# Shaping a minibinder for a halobacterial transcriptional regulator

The target is an HTH-type transcriptional regulator from Halobacteria, possibly one domain of it: MTTDDSSEDPADGDAAGPEAVERARERVIEAMERSAEIYGLNRSYGRLYGTLFFADDPVSLDELVAESGYAKSTISTAMKDMERLHLVHRRSVPGEGKKAFFEAERDFWTVLQEFLRREVRREIDTMTRALEEAEAALEGVDDERARSDLEKVRDLRRTYERSEQLVGILTGSSVDRLTGLVDRLRRE

The starting binder is a three-helix miniprotein of 64 residues: PNFFFRVLQFLSELIDDDGETSEEKREKTRRLLEEAVAEYKRNGNSFATIMAIIVLEIVYFLLQ

Predicted starting complex, target first:
């Protein structure tokens, strides 16, 4: 059962928002179309994402066809691609069986923090462990190449240590630490 | 390391750099953003590249 306000239902005199709201939404959607072109994507991706962005509930393929005018195959391809890009999420709606519905990702800050906590920290931990092992193996070897390699390993380990510190700030709950980071970035 | 790690290293250097103007930092950010978009077009499958683009757009905004 969908909660998308069945568009075929009763005539509604004045419950709709003001005309200015619709013009503002359309301007944002047009900007999203232009952004898609800049990134080498079809303009349809920008319009479809924007349609989902302003929808109150998940939207079916048939509804996207009706609202956009794009062919169903065009929309299906765009939804698949944007789902892979984490811009769109496929949803199931109770009572609709296996019919696919789609919803736009809107909270990119949370998505970024989850990515940092899971994937980036895992990579940092893996590389830090490998660099510690390499450092231990290279220390004490009386060879010019080994001393050169040790220096490279230590430099890379410092890079990962700085990355870990930055990730800690970006994923932490302290507004003061984040604000301090932003202030340092903007200071010059 | 993946493209996102390049962005983390770039940010670390940008934050610690005292000698560049905001405009110079913005231009460097714009150039790396172009590289991130090019990497996305080549790969098409990299969530890390999308995260890199998001971070670089935020930085670019903050530097105006």
């Amino acid at each position: 059962m969908t909660t998308d306000d069945s568009s075929e239902d009763p005539a509604d005199g004045d419950a709709a928002g003001p005309e200015a709201v619709e013009r503002a939404r359309e301007r944002v959607i047009e900007a999203m179309e232009r952004s898609a072109e800049i990134y080498g994507l079809n303009r349809s991706y920008g319009r479809l994402y924007g349609t989902l962005f302003f929808a109150d509930d998940p939207v079916s393929l048939d509804e996207l066809v009706a609202e956009s005018g794009y062919a169903k195959s065009t929309i299906s391809t765009a939804m698949k691609d944007m789902e892979r890009l984490h811009l769109v999420h496929r949803r199931s709606v109770p009572g609709e069986g296996k019919k696919a519905f789609f919803e736009a990702e809107r909270d990119f800050w949370t998505v970024l923090q989850e990515f940092l906590r899971r994937e980036v920290r895992r990579e940092i931990d893996t590389m830090t462990r490998a660099l510690e092992e390499a450092e231990a193996a290279l220390e004490g070897v009386d060879d010019e190449r080994a001393r050169s390699d040790l220096e490279k390993v230590r430099d890379l380990r410092r890079t990962y240590e700085r990355s870990e510190q930055l990730v800690g700030i970006l994923t932490g709950s302290s507004v003061d630490r984040l604000t301090g980071l932003v202030d340092r970035l903007r200071r010059e | 390391p993946n493209f996102f790690f390049r962005v983390l290293q770039f940010l670390s250097e940008l934050i610690d750099d005292d000698g560049e103007t905001s405009e110079e930092k913005r231009e460097k950010t714009r150039r790396l953003l172009e590289e991130a978009v090019a990497e996305y077009k080549r790969n098409g499958n990299s969530f890390a590249t999308i995260m890199a683009i998001i971070v670089l757009e935020i930085v670019y905004f903050l530097l105006q």

The largely helical site includes a hydrophobic patch around target L112, F115 and V120, a stretch from T159 to L170, Y39, and a charged tail after L185. All structures and outcomes here come from computation, with nothing measured at the bench.

Each variant is made from, and compared with, the best design so far, the incumbent. Changes are always to the binder, and the residues it contacts belong to the target.

## The target's tail and hydrophobic patch

Problem: S22, in helix 2, only grazes target R186. What does S22L do?

Solution: Predicted affinity increases, and this variant becomes the incumbent. Leucine rests against R186 and E188, probably covering the nonpolar stems of these charged side chains. Binder K25 also gains a hydrogen bond to the R187 backbone.

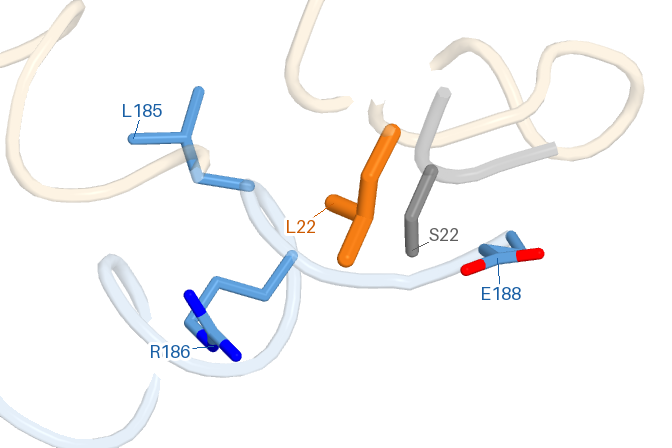
S22L beside target L185, R186 and E188, with the old side chain gray, the new one orange and target residues blue. These views use one predicted model apiece and draw its polar contacts as dashes; the text counts only contacts that most of the models share.

Problem: E13 has no lasting contact, while in helix 3, M51 meets target V111, L112 and F115, and I54 meets F108. How does E13K/M51L/I54D fare?

Solution: Predicted affinity drops sharply, and the model cannot place the binder reliably. Aspartate beside an aromatic ring is a plausible cost, but the three changes are not separated here.

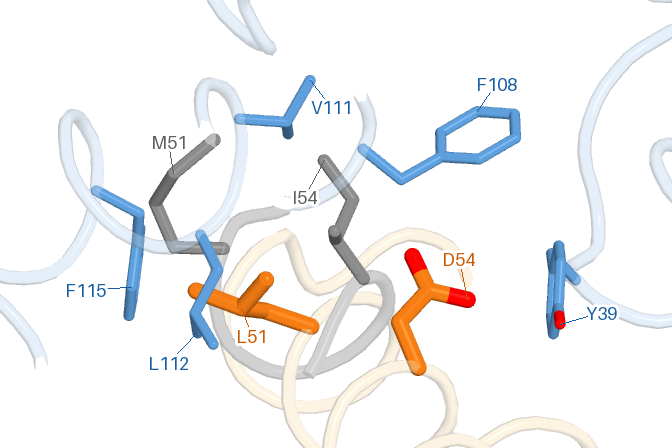
M51L and I54D with target Y39, F108, V111, L112 and F115.

Problem: S12 brushes target R162 and L166, L22 lies against R186 and E188, and V37 touches Y39. What about S12P/L22R/V37Y?

Solution: The model rates binding less likely. R22 forms a salt bridge with E188 but sits near the like charge of R186, Y37 loses Y39, and helix 3 sheds contacts. P12 reaches L166, though proline may strain helix 1.

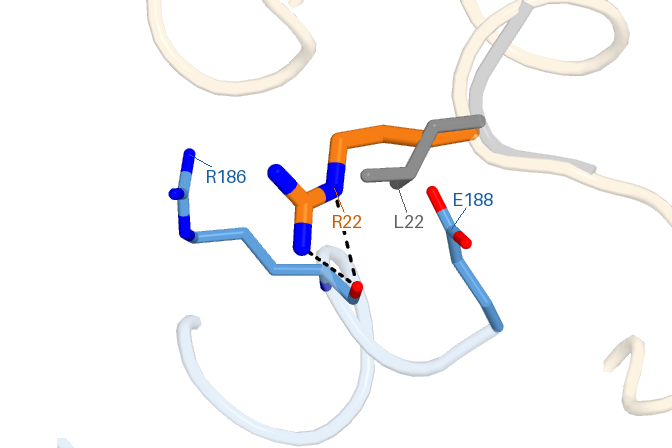
L22R near target R186 and E188, with the old binder laid onto the new pose.

## The start of helix 1

Problem: N2 has no regular partner, F4 contacts target L112, F115, L116 and V120, and F5 contacts V120, E123, I124 and Y160. What comes of N2S/F4M/F5I?

Solution: Predicted affinity rises, and all three changes join the incumbent. S2 hydrogen-bonds to E123 through its backbone and side chain. M4 keeps F115, L116 and V120, while I5 keeps E123, I124 and Y160. The new bonds or the slimmer hydrophobic side chains could explain the gain.

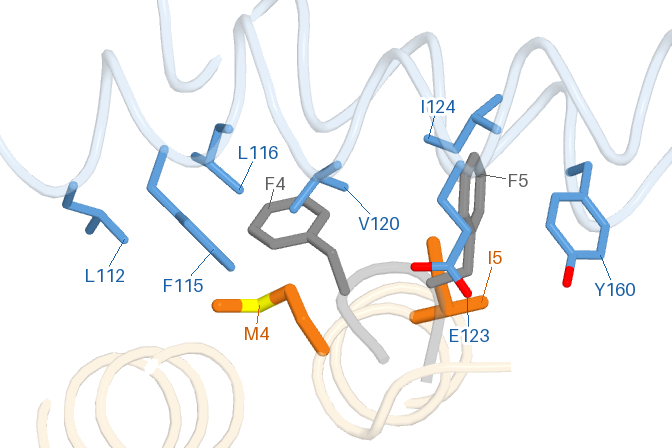
F4M and F5I among target L112, F115, L116, V120, E123, I124 and Y160.

## Helix 3 and the loops

Problem: M51 now sits against target L112 and F115. What does M51L do alone?

Solution: The variant is far less likely to bind, by the model. Leucine keeps F115 but trades L112 for F108, and binder M4 loses L116. Methionine's flexible, unbranched chain may fit where a branched one cannot.

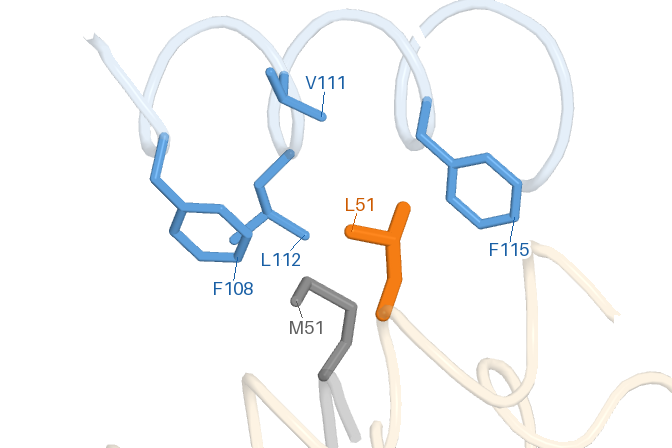
M51L with target F108, V111, L112 and F115.

Problem: I50 leans on target Y39. Does removing its side chain with I50G matter?

Solution: Predicted affinity hardly moves, and the incumbent stays. Glycine only skims Y39, suggesting that this contact contributes little.

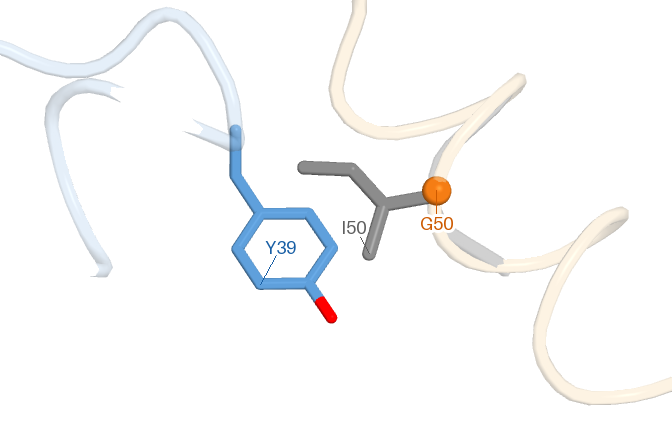
I50G beside target Y39.

Problem: P1 lightly touches target E123 and Y160, and loop residue N45 rests on target G40. What follows from P1N/N45S?

Solution: Predicted affinity decreases. N1 retains only a faint contact with E123, while S45 hydrogen-bonds to the G40 backbone. These small shifts do not clearly explain the decline.

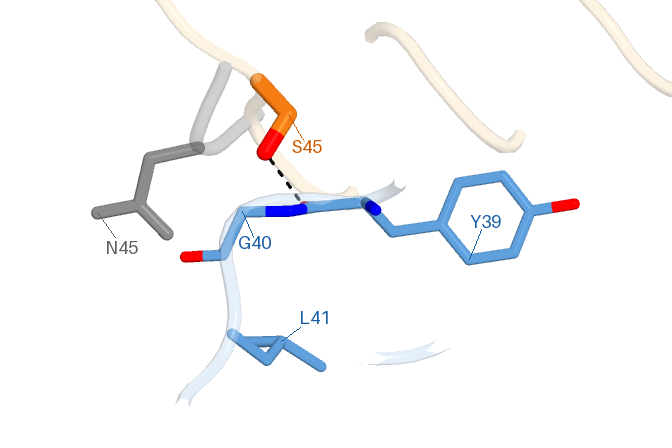
N45S near target Y39, G40 and L41.

Problem: S2 hydrogen-bonds to target E123, E20 grazes R187 and E188, and M51 contacts L112 and F115. How does S2V/E20Y/M51I compare?

Solution: Binding becomes much less likely in the model, which finds no dependable arrangement. Valine lacks serine's hydroxyl and isoleucine again puts a branch at 51, so there is more than one suspect.

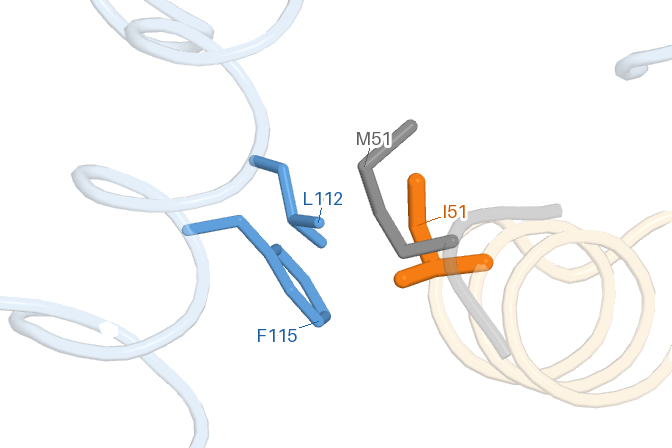
M51I with target L112 and F115.

## Along helix 1 and around the tail

Problem: L8, in helix 1, lies against target S163. What happens with L8E?

Solution: Predicted affinity falls steeply, leaving the binding mode uncertain. Glutamate would probably bury a charge near target L166 and V167, paying to shed its water with little in return.

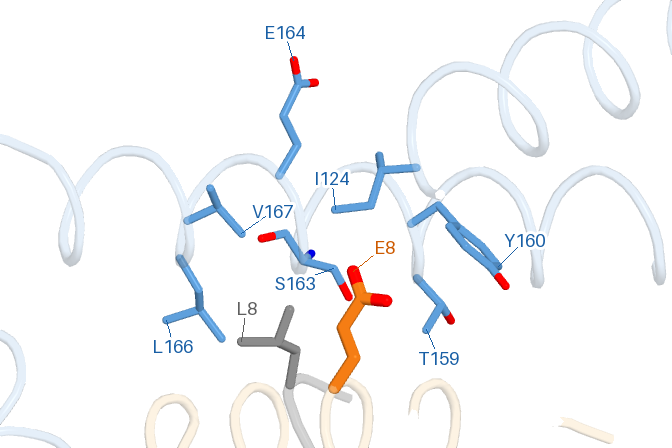
L8E laid onto the earlier design's pose, with target I124, T159, Y160, S163, E164, L166 and V167.

Problem: D17, in the loop after helix 1, just reaches target R187. What does D17Q do?

Solution: Predicted affinity is essentially unchanged, so the incumbent stands. Glutamine finds no consistent partner, and the lost negative charge apparently mattered little.

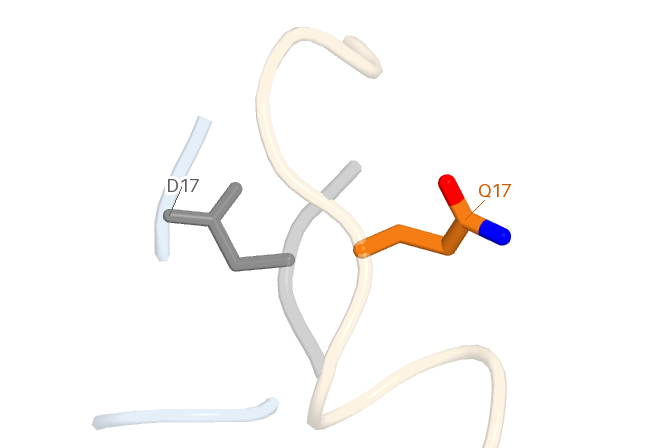
D17Q with the old binder laid onto the new pose and no target residue close enough to draw.

Problem: L63, at the end of helix 3, contacts target L185. What is the effect of L63E?

Solution: The model makes binding far less likely and settles on no trustworthy complex. Binder L14, I15, V59 and L62 also gather around L185, so glutamate probably disrupts a hydrophobic cluster.

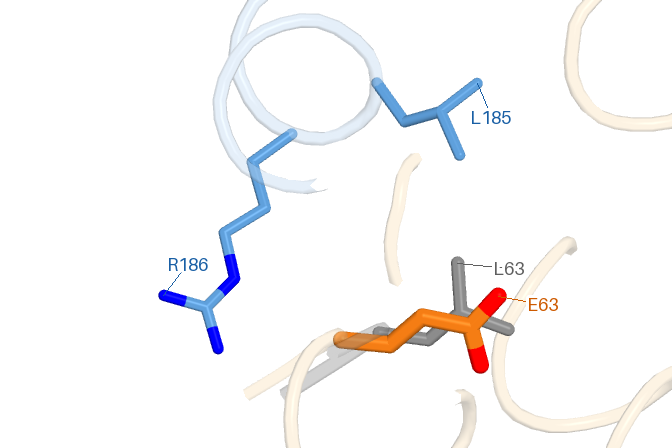
L63E beside target L185 and R186.

Problem: P1 skims target E123 and Y160, L22 covers R186 and E188, and Y40 touches Y39 and hydrogen-bonds to the backbone of I38, Y39 and G40. What about P1V/L22Y/Y40L?

Solution: Predicted affinity goes down. V1 resembles proline in its contacts, but L40 loses its hold on the target. Y22 hydrogen-bonds to the R186 backbone yet gives up E188, and binder K25 loses its bonds to the tail. Either set of losses may outweigh a new salt bridge from binder D18 to R187.

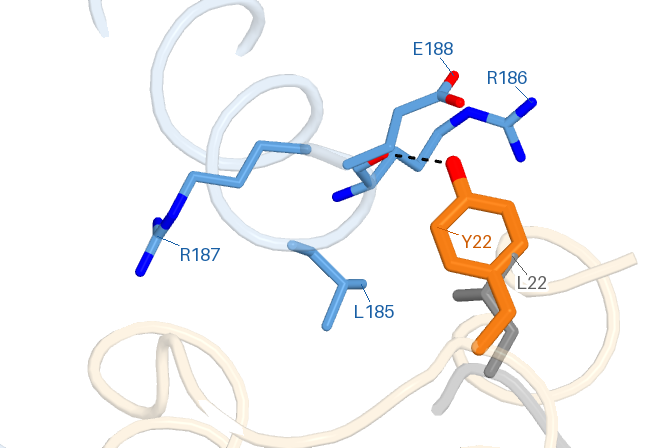
L22Y with target L185, R186, R187 and E188.

Problem: K25 hydrogen-bonds to the backbone of target L185 and R187, N45 touches G40, and F47 meets L85 and F115. How does K25N/N45S/F47L do?

Solution: There is a large fall in predicted affinity, with no reliable placement. Asparagine may be too short to reach the tail, and leucine offers F115 less surface than an aromatic ring. No change can be singled out.

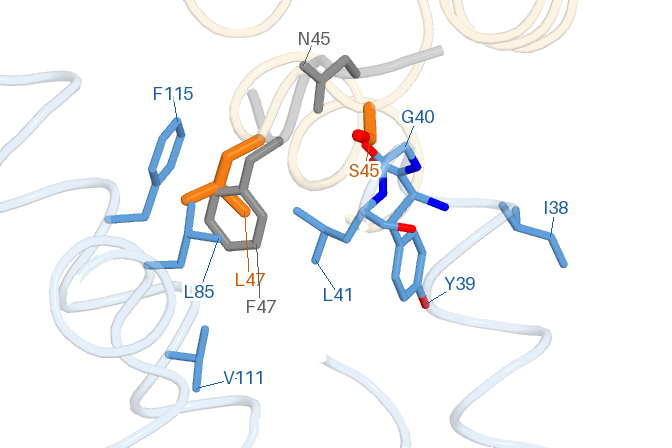
F47L and N45S laid onto the earlier design's pose, with target I38, Y39, G40, L41, L85, V111 and F115.

Problem: D17 brushes target R187, and E20 brushes R187 and E188. Does D17E/E20N make a difference?

Solution: The variant is about as likely to bind, by the model, and is not kept. E17 makes no lasting contact and N20 stays marginal, as might be expected of exposed loop residues.

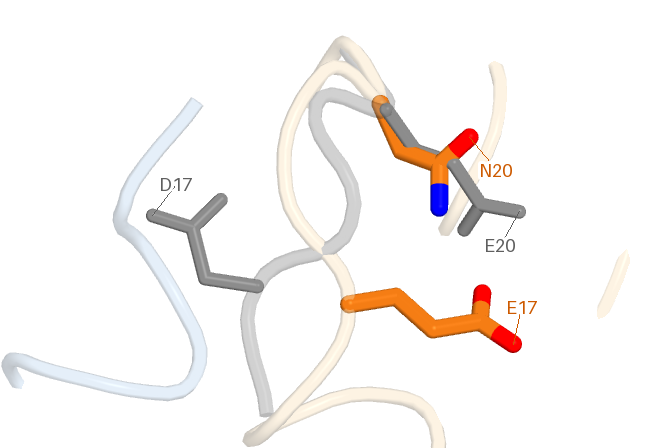
D17E and E20N with the old binder laid onto the new pose and no target residue within drawing range.

## The face of helix 1

Problem: M4 nestles against target F115, L116 and V120. What does the similarly sized glutamine of M4Q do?

Solution: Predicted affinity decreases. Glutamine leaves those hydrophobic partners and hydrogen-bonds to E123. The bond seemingly cannot repay the lost packing.

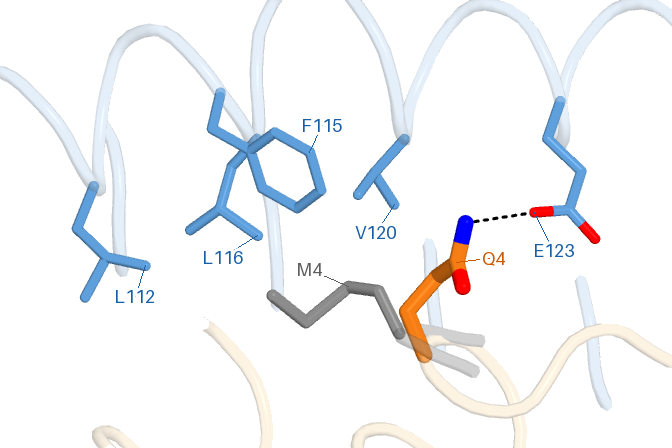
M4Q with target L112, F115, L116, V120 and E123.

Problem: S2 hydrogen-bonds to target E123, and I5 contacts E123, I124 and Y160. What comes of S2V/I5H?

Solution: The modelled chance of binding plunges, and the pose is unresolved. Valine removes a hydroxyl while histidine brings a polar ring to a largely hydrophobic spot. Both variants containing S2V fare badly, but neither isolates it.

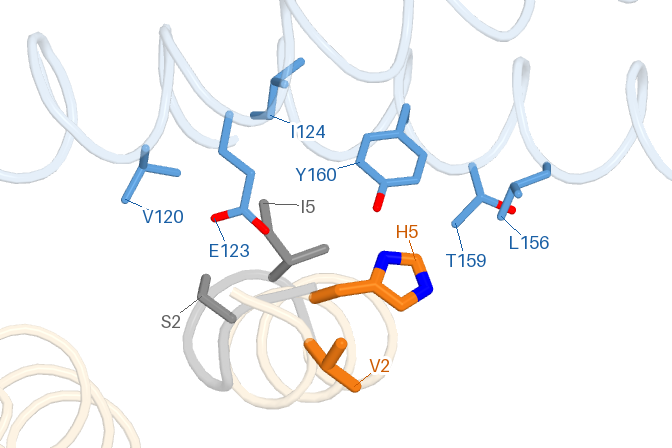
S2V and I5H laid onto the earlier design's pose, with target V120, E123, I124, L156, T159 and Y160.

Problem: Q9 rests on target T159, and D17 grazes R187. How does Q9D/D17S fare?

Solution: Predicted affinity increases, making this the incumbent. D9 keeps T159 and adds a salt bridge with R162, while the S17 backbone hydrogen-bonds to R187. Earlier changes at 17 were neutral, which hints at the salt bridge, though serine may contribute too.

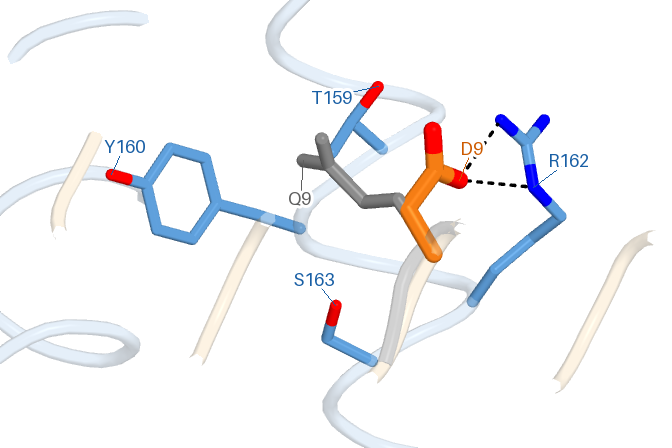
Q9D with target T159, Y160, R162 and S163.

## The start of helix 3

Problem: A48 touches target F115, and I50 now has no persistent contact. What does A48G/I50G do?

Solution: Predicted affinity holds about level, and the incumbent remains. The glycines only brush F115 and Y39, respectively, while binder F47 gains a backbone hydrogen bond with Y39. Neither removed side chain appears essential.

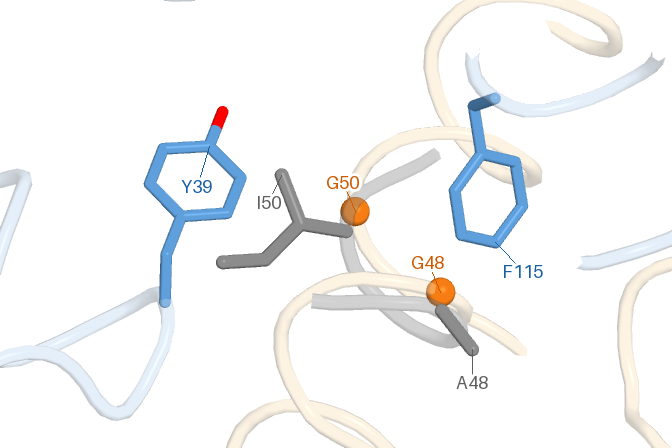
A48G and I50G near target Y39 and F115.

## What this target wants

The best design carries N2S/F4M/F5I/Q9D/D17S/S22L and is far more likely to bind than the start, by the model: PSFMIRVLDFLSELIDSDGETLEEKREKTRRLLEEAVAEYKRNGNSFATIMAIIVLEIVYFLLQ

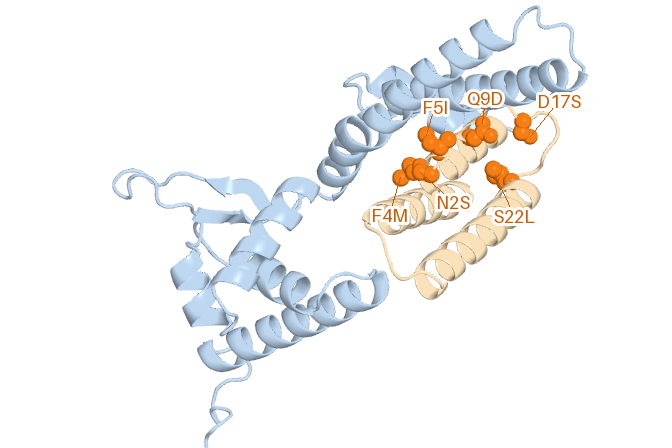
The final complex, with the target pale blue, the binder pale orange and side chains that differ from the start as orange spheres.

The predictions favor hydrophobic side chains at the heart of the interface: binder M4 and M51 against the patch around target F115, L8 by S163 and L166, and L63 in the cluster around L185. Leucine also suits position 22, against R186 and E188. With less certainty, since they changed only in groups, they favor I5 against I124 and Y160, and F47 against F115.

At the rim, the favored design matches polar groups to particular partners, although none was tested alone: S2 with target E123, D9 with R162, K25 with the tail's backbone and Y40 with the Y39 backbone. Positions 17, 20, 48 and 50 tolerate several of the changes tried.

The predictions argue against glutamate at 8 or 63, a polar replacement at 4, and branching at 51, where even leucine is costly.